Side-chain changes in an antibody Fv modelled against antitoxin YobK

How do you grip a surface where carboxylates sit among aromatic rings, leucines and exposed backbone? Acidic groups need polar partners to make up for the water they lose, while their nonpolar neighbours need a close fit. That is the problem posed by this site on antitoxin YobK from Planctomycetia. The structures and outcomes here are all predictions, with no measured affinities behind them.

Target sequence (possibly one domain of the protein): MHSHIDAFPDKQCGAGANDDDIASAETALGIQFPESYRSFLRKVGWGEFSYELLYGLGMDTPDPLGLVRNTLSERHEASPPLPLHFLPVMNDGAGNNYCLDTSRLVSGECPVVFWDHEQGNNQTPDVEAESFDLWLIELLEELLQG

Starting Fv: VH: QVQLVQSGAEVKKPGSSVKVSCKASGGSRRRGAISWVRQAPGQGLEWMGWILDGSGPTNYAQKFQGRVIITADESSNTAYMELNSLKSEDTAVYYCAKEFVRIEAPVGVFRGGGFRIWGQGTMVTVSS VL: DIVLTQTPLSLPVSLGDQASISCRSSQSLLNSDFKDYLHWYLQKPGQSPKLLIYKVKFRASGVPDRFSGSGSGTDFTLKISRVEAEDLGVYFCSQTTNDLIYTFGAGTKLELK

Folding the sequences together gives this model.
């Protein structure tokens, strides 16, 4: 994951989040983050990779990319409301979110799922990847190819 | 990888219409736009308009406003370009092209990386 | 509409030459995010255009490092450090800005002397 972030040419990233920022976000959201996502947050905090915008943490996070604000907005202002154990990490620009399913946290990792706001509360979200780092690697490779 | 496959060549009379299809395969969930770009024989490229993600918003070049209709069918991953009131100067190769984009809501900064995927082109000949 | 003026319209070369193609915009291409959305395409005879350079300077996947782009605002340049046979064809610049309208330059034909 880290080498793929470093090698990606068309990017803008943050300076990283410290452990206090991460712990505060976990407390505010009532969920435990997977280790690969903590690693991303420490390394860069947030990121714009080509045209995709990843939510994050850190003092330099642009307001629209704030992880806690966007998660609370999706839980409390969206229809259908985001399940409390989903952590949105990227929206698709059409109201849908790629989310960490923290209800499936096993050995410090959980899958990335696609939450489709048009499918209602009872949807079975598609699994996009088995972990955040695998998902991000695939995303960055796709962005380089087009 | 995403691929764009267009419908076959057409011969049309002046005053008629043409509808060209562009089917996407190997899809991605990443948000995109399909543009239509034409090229008259021996000439350069001319952008006609775009449609965002299936049945989303459209935007048209002023030259084609009122003559071009761009649509899409989400269930078949197919975009369409219909050009009405054809003239001999509409004789061209018509390309569909995909750009992965992010558009801030409400309509704002358009963030895209260029037309990364192109169809093979469709020759439309308008002759009397 | 924003007009892109390419020079030269025809560029005769020998293989191994350096080549330089200019694209000049009638207005600044700087968007509200402070980025220039200017792209370069190559169209080989009988083929669809292919993206070479996006956002002024970033090479598309599979594009060799002999291609480079530069410029800002109104003046942009594509350079080829050593022309190879597969580089022959027509080069187009293109733009979009906050207007969500695309335009193309008229093209530059790179051809053998």
């Amino acid at each position: 994951m880290h080498s793929h972030i470093d090698a990606f040419p068309d990017k803008q990233c943050g300076a990283g989040a410290n452990d206090d920022d991460i712990a505060s976000a976990e407390t505010a959201l009532g969920i435990q983050f997977p280790e690969s996502y903590r690693s991303f947050l420490r390394k860069v905090g947030w990121g714009e990779f080509s045209y995709e915008l990843l939510y994050g943490l850190g003092m330099d996070t642009p307001d629209p990319l704030g992880l806690v604000r966007n998660t609370l907005s999706e839980r409390h202002e969206a229809s259908p409301p985001l399940p409390l154990h989903f952590l949105p990490v990227m929206n698709d620009g059409a109201g849908n979110n790629y989310c960490l399913d923290t209800s499936r946290l096993v050995s410090g990792e959980c899958p990335v799922v696609f939450w489709d706001h048009e499918q209602g509360n009872n949807q079975t979200p598609d699994v996009e990847a088995e972990s955040f780092d695998l998902w991000l690697i695939e995303l960055l490779e796709e962005l380089l190819q087009g | 990888q995403v691929q764009l496959v267009q419908s076959g060549a057409e011969v049309k009379k002046p005053g008629s219409s043409v509808k060209v299809s562009c089917k996407a395969s190997g899809g991605s969930r990443r948000r995109g736009a399909i543009s239509w770009v034409r090229q008259a024989p021996g000439q350069g490229l001319e952008w006609m308009g775009w449609i965002l993600d299936g049945s989303g918003p459209t935007n048209y070049a002023q030259k084609f406003q009122g003559r071009v209709i761009i649509t899409a069918d989400e269930s078949s991953n197919t975009a369409y370009m219909e050009l009405n009131s054809l003239k001999s100067e509409d004789t061209a190769v018509y390309y569909c092209a995909k750009e992965f984009v992010r558009i801030e809501a409400p309509v704002g900064v358009f963030r895209g990386g260029g037309f990364r995927i192109w169809g093979q082109g469709t020759m439309v000949t308008v002759s009397s | 509409d924003i007009v892109l003026t390419q020079t030269p319209l025809s560029l005769p070369v020998s293989l191994g030459d350096q080549a330089s193609i200019s694209c000049r915009s009638s207005q600044s291409l700087l968007n509200s995010d402070f980025k220039d959305y200017l792209h370069w395409y190559l169209q080989k005879p009988g083929q669809s255009p292919k993206l070479l350079i996006y956002k002024v300077k970033f090479r598309a996947s599979g594009v060799p490092d002999r291609f480079s782009g530069s410029g800002s605002g109104t003046d942009f340049t594509l350079k080829i450090s050593r022309v190879e046979a597969e580089d022959l064809g027509v080069y187009f610049c293109s733009q979009t800005t906050n207007d969500l309208i695309y335009t193309f330059g008229a093209g530059t034909k790179l051809e053998l002397k």

Numbering runs sequentially along each chain, not by an antibody convention. Each mutant is made from the baseline, the best design so far, and compared with it.

1. Heavy-chain Arg31Lys + Phe100Ser. Arg31, in CDR-H1, rests against the target's Ala94, and Phe100, in CDR-H3, lies against target Tyr51 and Gly146. The pair is predicted to destabilize the complex and is dropped. The mutant has no reliable placement on the target, so its contacts are unknown. Lysine keeps the charge but lacks the flat guanidinium group, and serine gives up a whole ring; either loss could matter.

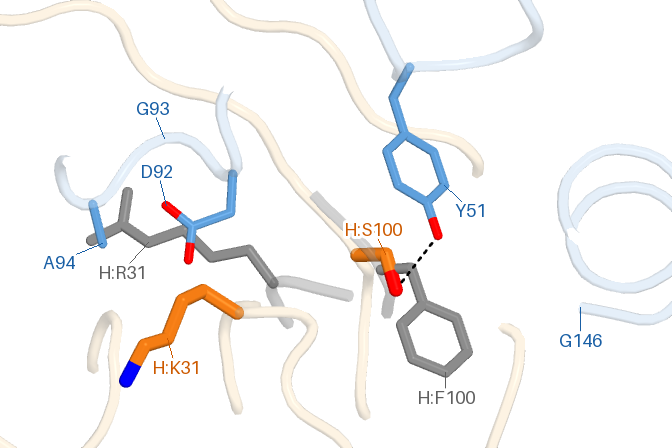
Heavy-chain Arg31Lys + Phe100Ser near target Tyr51, Ala94 and Gly146, with old side chains in gray, new ones in orange and target residues in blue. Throughout, dashed lines are the polar contacts of just the one model drawn; some don't hold up in repeat predictions, and the text doesn't count them.

2. Heavy-chain Arg31Asn. This time the residue touching target Ala94 changes alone. The mutant scores below the baseline, again without a dependable binding geometry. The cost belongs to position 31, although its modest contact hardly explains it. Arginine's reach, or its charge near an acidic target, may be what asparagine lacks.

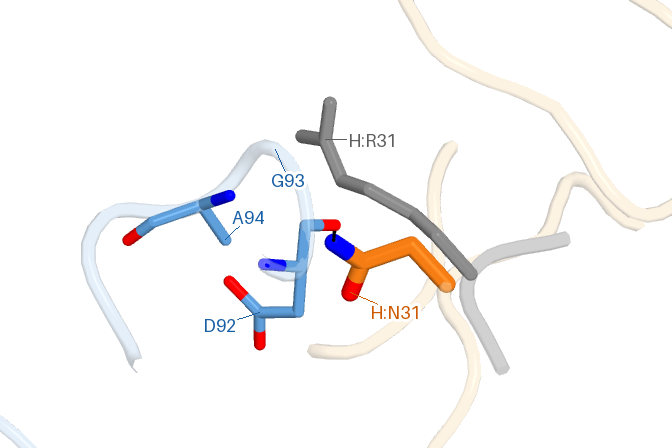
Heavy-chain Arg31Asn beside target Asp92, Gly93 and Ala94.

3. Heavy-chain Arg30Gly + Arg102Leu. Arg30, in CDR-H1, forms a salt bridge with target Glu142, hydrogen-bonds to Tyr51 and lies against both of them and Leu143. Arg102, in CDR-H3, hydrogen-bonds to the backbone of target Asn91. The predicted effect is negative, and the baseline stays. No trustworthy arrangement emerges, but neither new residue has a side chain that can donate a hydrogen bond, which is a plausible cause. The blame cannot be divided between them.

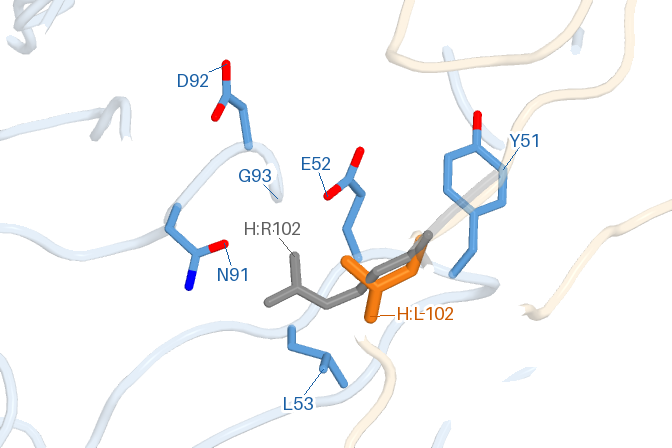
Heavy-chain Arg102Leu, overlaid on the baseline pose, near target Tyr51, Glu52, Asn91 and Asp92.

4. Heavy-chain Arg111Ile + light-chain Phe58Leu. Arg111, in CDR-H3, pairs with target Glu48, while Phe58, in CDR-L2, sits against target Pro9 and Asp10. This combination is predicted to destabilize the complex and is discarded. Its docking is too uncertain to read. Isoleucine cannot form an ion pair, and leucine lacks the flat face that aromatic rings offer to proline, so both changes are suspects.

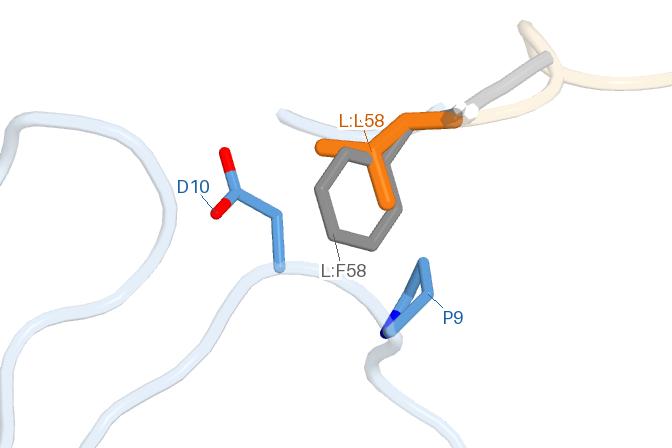
Light-chain Phe58Leu next to target Pro9 and Asp10.

5. Heavy-chain Arg29Leu + light-chain Tyr54Asn. Arg29, in CDR-H1, lies along target Tyr98 and Phe114 and forms salt bridges with Asp126 and Glu128. Tyr54, a framework residue, touches target Asp10. The mutant ranks below the baseline and finds no well-defined position. Arginine probably suits a patch that is both aromatic and acidic, where leucine offers only nonpolar contact, though losing the tyrosine ring may also hurt.

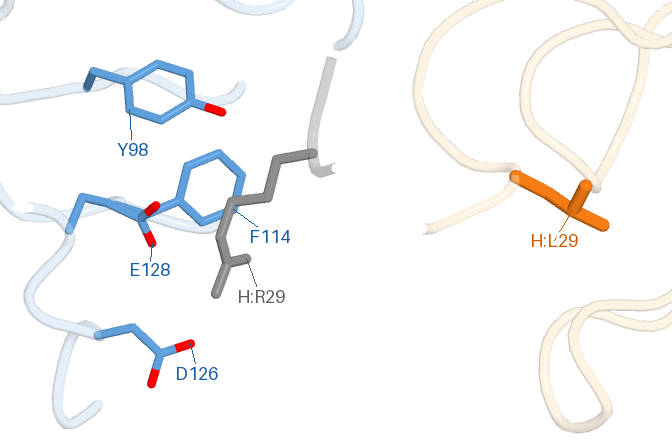
Heavy-chain Arg29Leu, superimposed on the baseline pose, with target Tyr98, Phe114, Asp126 and Glu128.

6. Heavy-chain Ala105Leu + light-chain Asp36Thr. Neither Ala105 in CDR-H3 nor Asp36 in CDR-L1 touches the target consistently. The predicted effect is positive, and both changes enter the baseline. The new residues make no lasting contact either, so the contacts do not explain the gain. Removing a negative charge near an acidic target could help, as could a shift in loop shape.

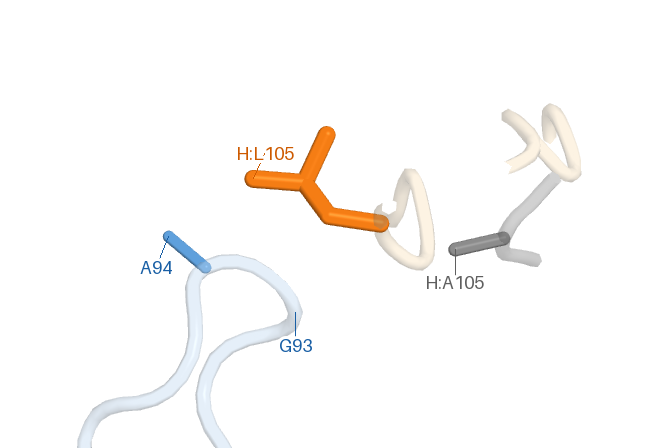
Heavy-chain Ala105Leu near target Gly93 and Ala94.

7. Heavy-chain Arg31Ser + Leu105Ile + light-chain Tyr54Lys + Lys55Arg. In this baseline Arg31 lies along target Asp92, Gly93 and Ala94, and Leu105 has no regular partner. Tyr54 and Lys55 (CDR-L2) both touch target Asp10, the lysine through a salt bridge. The mutant scores lower and is set aside, with its placement unresolved. Shortening Arg31 has already proved costly alone and may be enough here, so little can be concluded about the other changes.

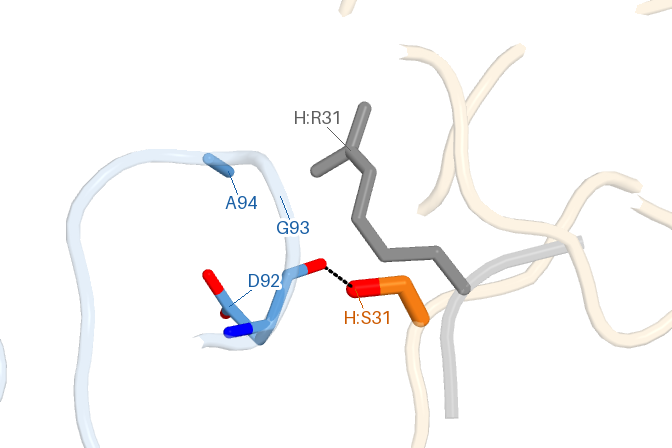
Heavy-chain Arg31Ser alongside target Asp92, Gly93 and Ala94.

8. Heavy-chain Arg30His + Arg31Phe + Ile103Ser + light-chain Lys55Asn. Arg30 engages target Tyr51, Glu142 and Leu143, Arg31 covers target Asp92 to Ala94, and Lys55 pairs with target Asp10. Ile103, in CDR-H3, makes no persistent contact. Together the changes are predicted to destabilize the complex, and none is kept. There is no credible geometry to inspect, but stripping several positive charges from beside carboxylates is a likely cause. Histidine, mostly neutral at physiological pH, is a poor substitute for arginine in a salt bridge.

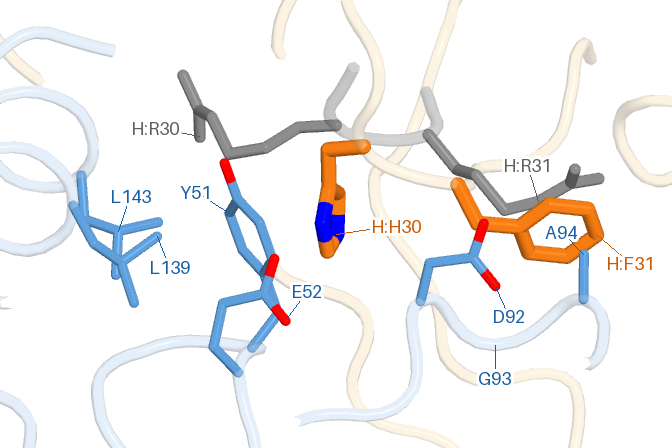
Heavy-chain Arg30His + Arg31Phe with target residues including Tyr51, Glu52, Asp92, Ala94 and Leu143.

9. Heavy-chain Phe100Ile. The only side chain altered is the ring against target Tyr51 and Gly146. The predicted effect is negative, so phenylalanine stays. The mutant cannot be placed with confidence. Since isoleucine is also hydrophobic, shape may be the issue: a flat ring could fit where a beta-branched side chain does not.

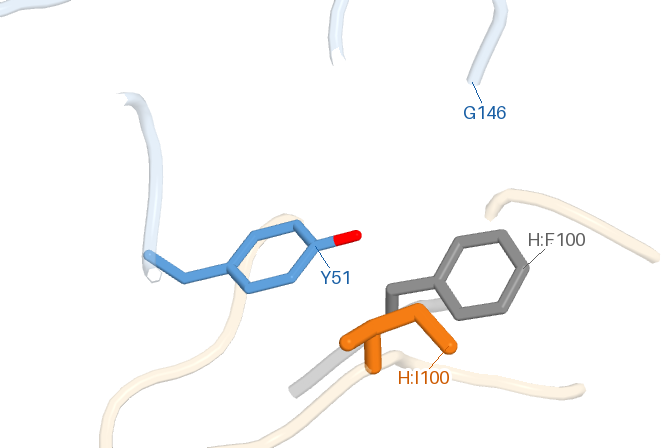
Heavy-chain Phe100Ile with target Tyr51 and Gly146.

10. Heavy-chain Ile103Val + light-chain Phe58Ser. Ile103 has no stable contact with the target, whereas Phe58 covers target Pro9 and Asp10. This mutant scores far below the baseline and yields no reliable pose. Losing the ring against proline is the more obvious explanation and agrees with mutant 4. Neither mutant isolates position 58, however, and valine could be disturbing CDR-H3.

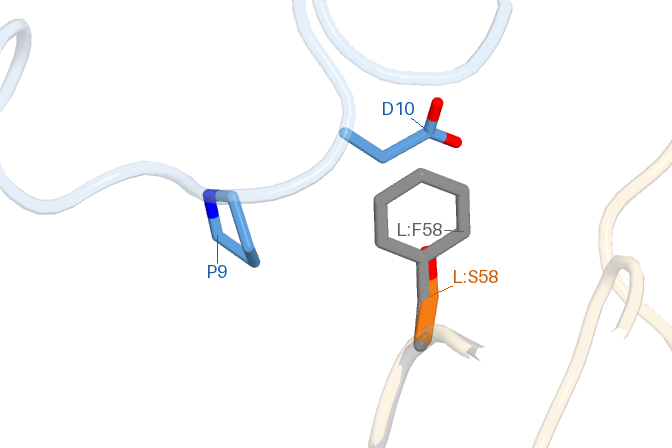
Light-chain Phe58Ser, laid over the baseline pose, beside target Pro9 and Asp10.

11. Heavy-chain Gly113Asn + light-chain Ala60Ile. These small residues, in CDR-H3 and CDR-L2 respectively, have no consistent target contacts. The modelled interface improves, and both changes are carried forward. Asn113 hydrogen-bonds to target Ser50, and Ile60 reaches target Gly146. Elsewhere, heavy-chain Arg116 gains a hydrogen bond to the target's Leu143 backbone, light-chain Tyr54 gains one to target Asp10, and light-chain Ser61 moves from target Gln145 to Leu144. Heavy-chain Arg30 stops lying against target Tyr51 and Leu143. The larger side chains seem to fill unused space, though their contributions cannot be separated.

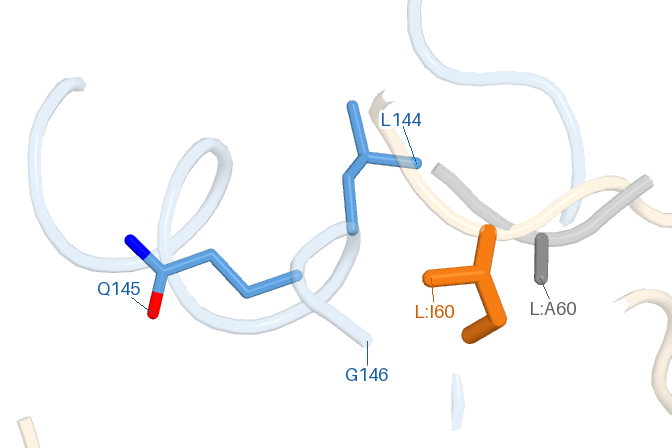
Light-chain Ala60Ile near target Leu144, Gln145 and Gly146.

12. Heavy-chain Ile103Lys + light-chain Tyr54Arg. Ile103 now grazes target Gly93, and Tyr54 both touches and hydrogen-bonds to target Asp10. The modelled interface deteriorates sharply, and the baseline is retained. Arg54 makes a salt bridge with Asp10 and a hydrogen bond to target Ser50, while Lys103 finds no steady partner. Heavy-chain Asn113 loses its own bond to Ser50, and heavy-chain Arg116 loses its bond to the target's Leu143 backbone. Arg54 may be displacing a useful neighbour, or Lys103 may be unsettling its loop. Either way, a new salt bridge does not guarantee a better design.

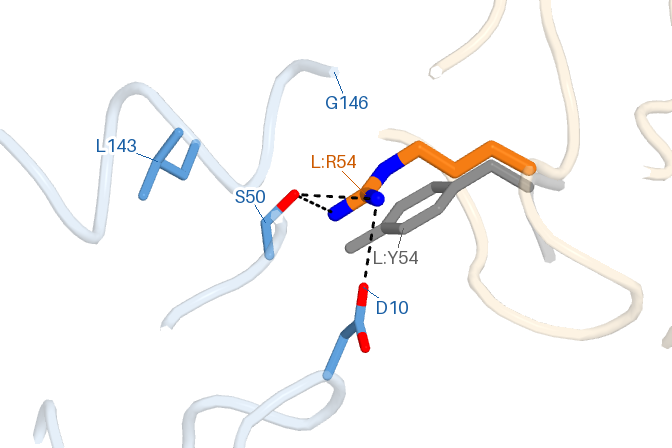
Light-chain Tyr54Arg among target Asp10, Ser50, Leu143 and Gly146.

13. Heavy-chain Arg116Asn. This CDR-H3 arginine hydrogen-bonds to the backbone of target Leu143 and Gln145. The change is predicted to stabilize the complex and joins the baseline. Asn116 keeps the Gln145 bond and settles against target Gly146, which heavy-chain Asn113 and Arg30 now also contact. The gain comes even though Arg30 loses its salt bridge to target Glu142, heavy-chain Arg31 leaves target Ala94, and heavy-chain Phe100 loosens from target Tyr51. Backbone groups need no countercharge, so a compact amide may serve here while letting the target's terminal residues sit closer.

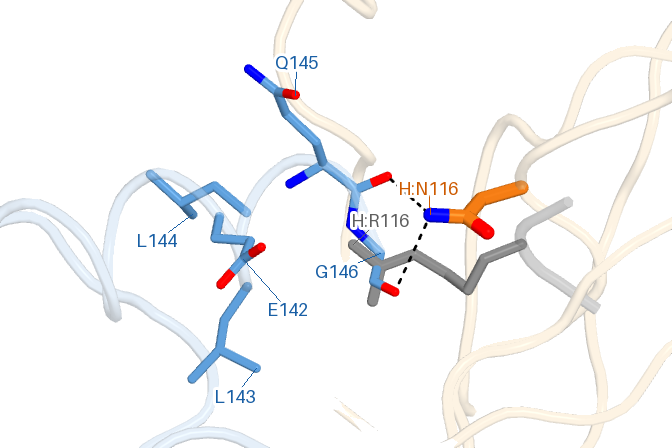
Heavy-chain Arg116Asn beside the target segment from Glu142 to Gly146.

14. Heavy-chain Arg29Asn + Phe100His. Arg29 still lies on target Tyr98 and Phe114 and pairs with Asp126 and Glu128, while Phe100 only brushes target Tyr51 and Gly146. The mutant scores below the baseline and is not kept. Asn29 retains just a marginal contact with Glu128, and heavy-chain Arg102 loses a hydrogen bond to target Asn91. His100 brushes the same residues as phenylalanine did, so the short, neutral residue at 29 is the likelier cause.

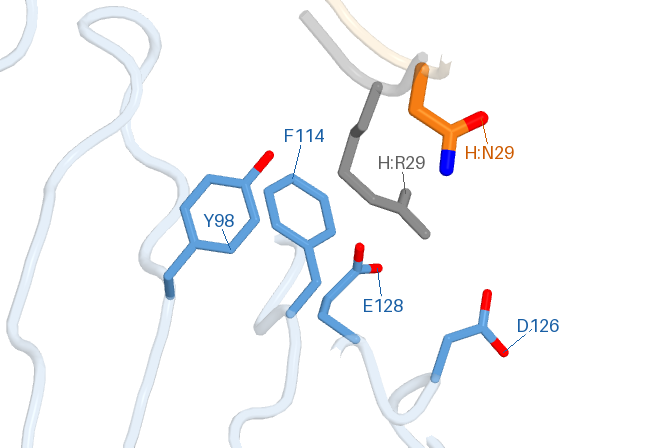
Heavy-chain Arg29Asn with target Tyr98, Phe114, Asp126 and Glu128.

15. Heavy-chain Phe100His + Phe115Leu + light-chain Phe58Tyr + Asn98Asp. Phe100 lightly touches target Tyr51 and Gly146, and Phe58 rests on target Pro9 and Asp10. Phe115 (CDR-H3) and Asn98 (CDR-L3) have no regular target partners. The modelled interface improves, and all four changes are kept. His100 hydrogen-bonds to Tyr51 through its own backbone, Tyr58 preserves the contact with Pro9 and Asp10, and Leu115 and Asp98 still make no steady contact. Heavy-chain Arg30 trades its bond to target Gly146 for the Glu142 salt bridge, heavy-chain Asn113 leaves Gly146 to bond with the target's Leu143 backbone, and light-chain Tyr54 reaches target Leu144. No single change can be credited, but retaining rings at 58 and 100 may be what lets the rest adjust.

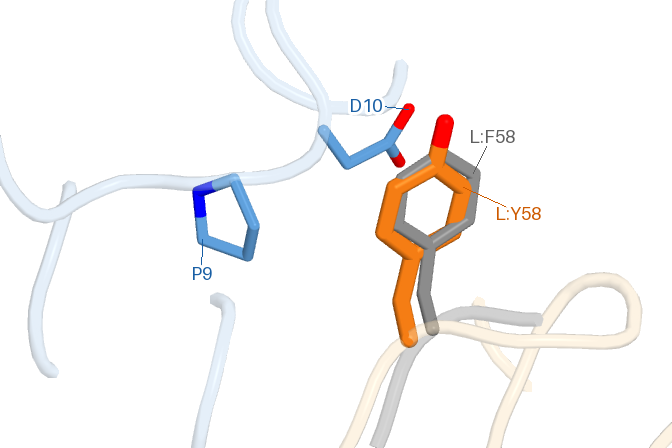
Light-chain Phe58Tyr against target Pro9 and Asp10.

Mutant 15 is the best design overall and scores far above the start, with a predicted interface of moderate confidence. It carries heavy-chain Phe100His + Ala105Leu + Gly113Asn + Phe115Leu + Arg116Asn and light-chain Asp36Thr + Phe58Tyr + Ala60Ile + Asn98Asp.

Final Fv: VH: QVQLVQSGAEVKKPGSSVKVSCKASGGSRRRGAISWVRQAPGQGLEWMGWILDGSGPTNYAQKFQGRVIITADESSNTAYMELNSLKSEDTAVYYCAKEHVRIELPVGVFRGNGLNIWGQGTMVTVSS VL: DIVLTQTPLSLPVSLGDQASISCRSSQSLLNSDFKTYLHWYLQKPGQSPKLLIYKVKYRISGVPDRFSGSGSGTDFTLKISRVEAEDLGVYFCSQTTDDLIYTFGAGTKLELK

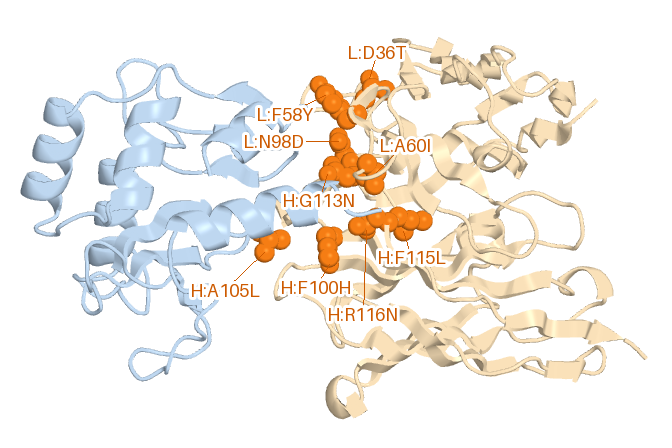
The whole final complex, with the target in pale blue, the binder in pale orange and side chains that differ from the start as orange spheres.

So what does this target want? The predictions favor long, positive side chains facing its carboxylates. In the final model, heavy-chain Arg29 meets target Asp126 and Glu128, heavy-chain Arg30 meets Glu52 and Glu142, and heavy-chain Arg102 meets Glu52. Light-chain Lys35 and Lys55 pair with target Glu48 and Asp10, respectively.

They also favor rings at light-chain 54 and 58, over target Asp10 and Pro9, and at heavy-chain 100, by target Tyr51. Around target Ser50 and the Leu143 to Gly146 tail, neutral residues do well: asparagines at heavy-chain 113 and 116 for hydrogen bonding, and isoleucine at light-chain 60 for nonpolar contact. That tail could look different if the full protein continues beyond it.

The predictions discourage shortening the CDR-H1 arginines, including Arg31 despite its absence from the final contacts, and replacing those rings with non-aromatic residues, even charged ones beside an acid. Heavy-chain Ile103 deserves caution too, since every mutant altering it scores lower, though always alongside other changes.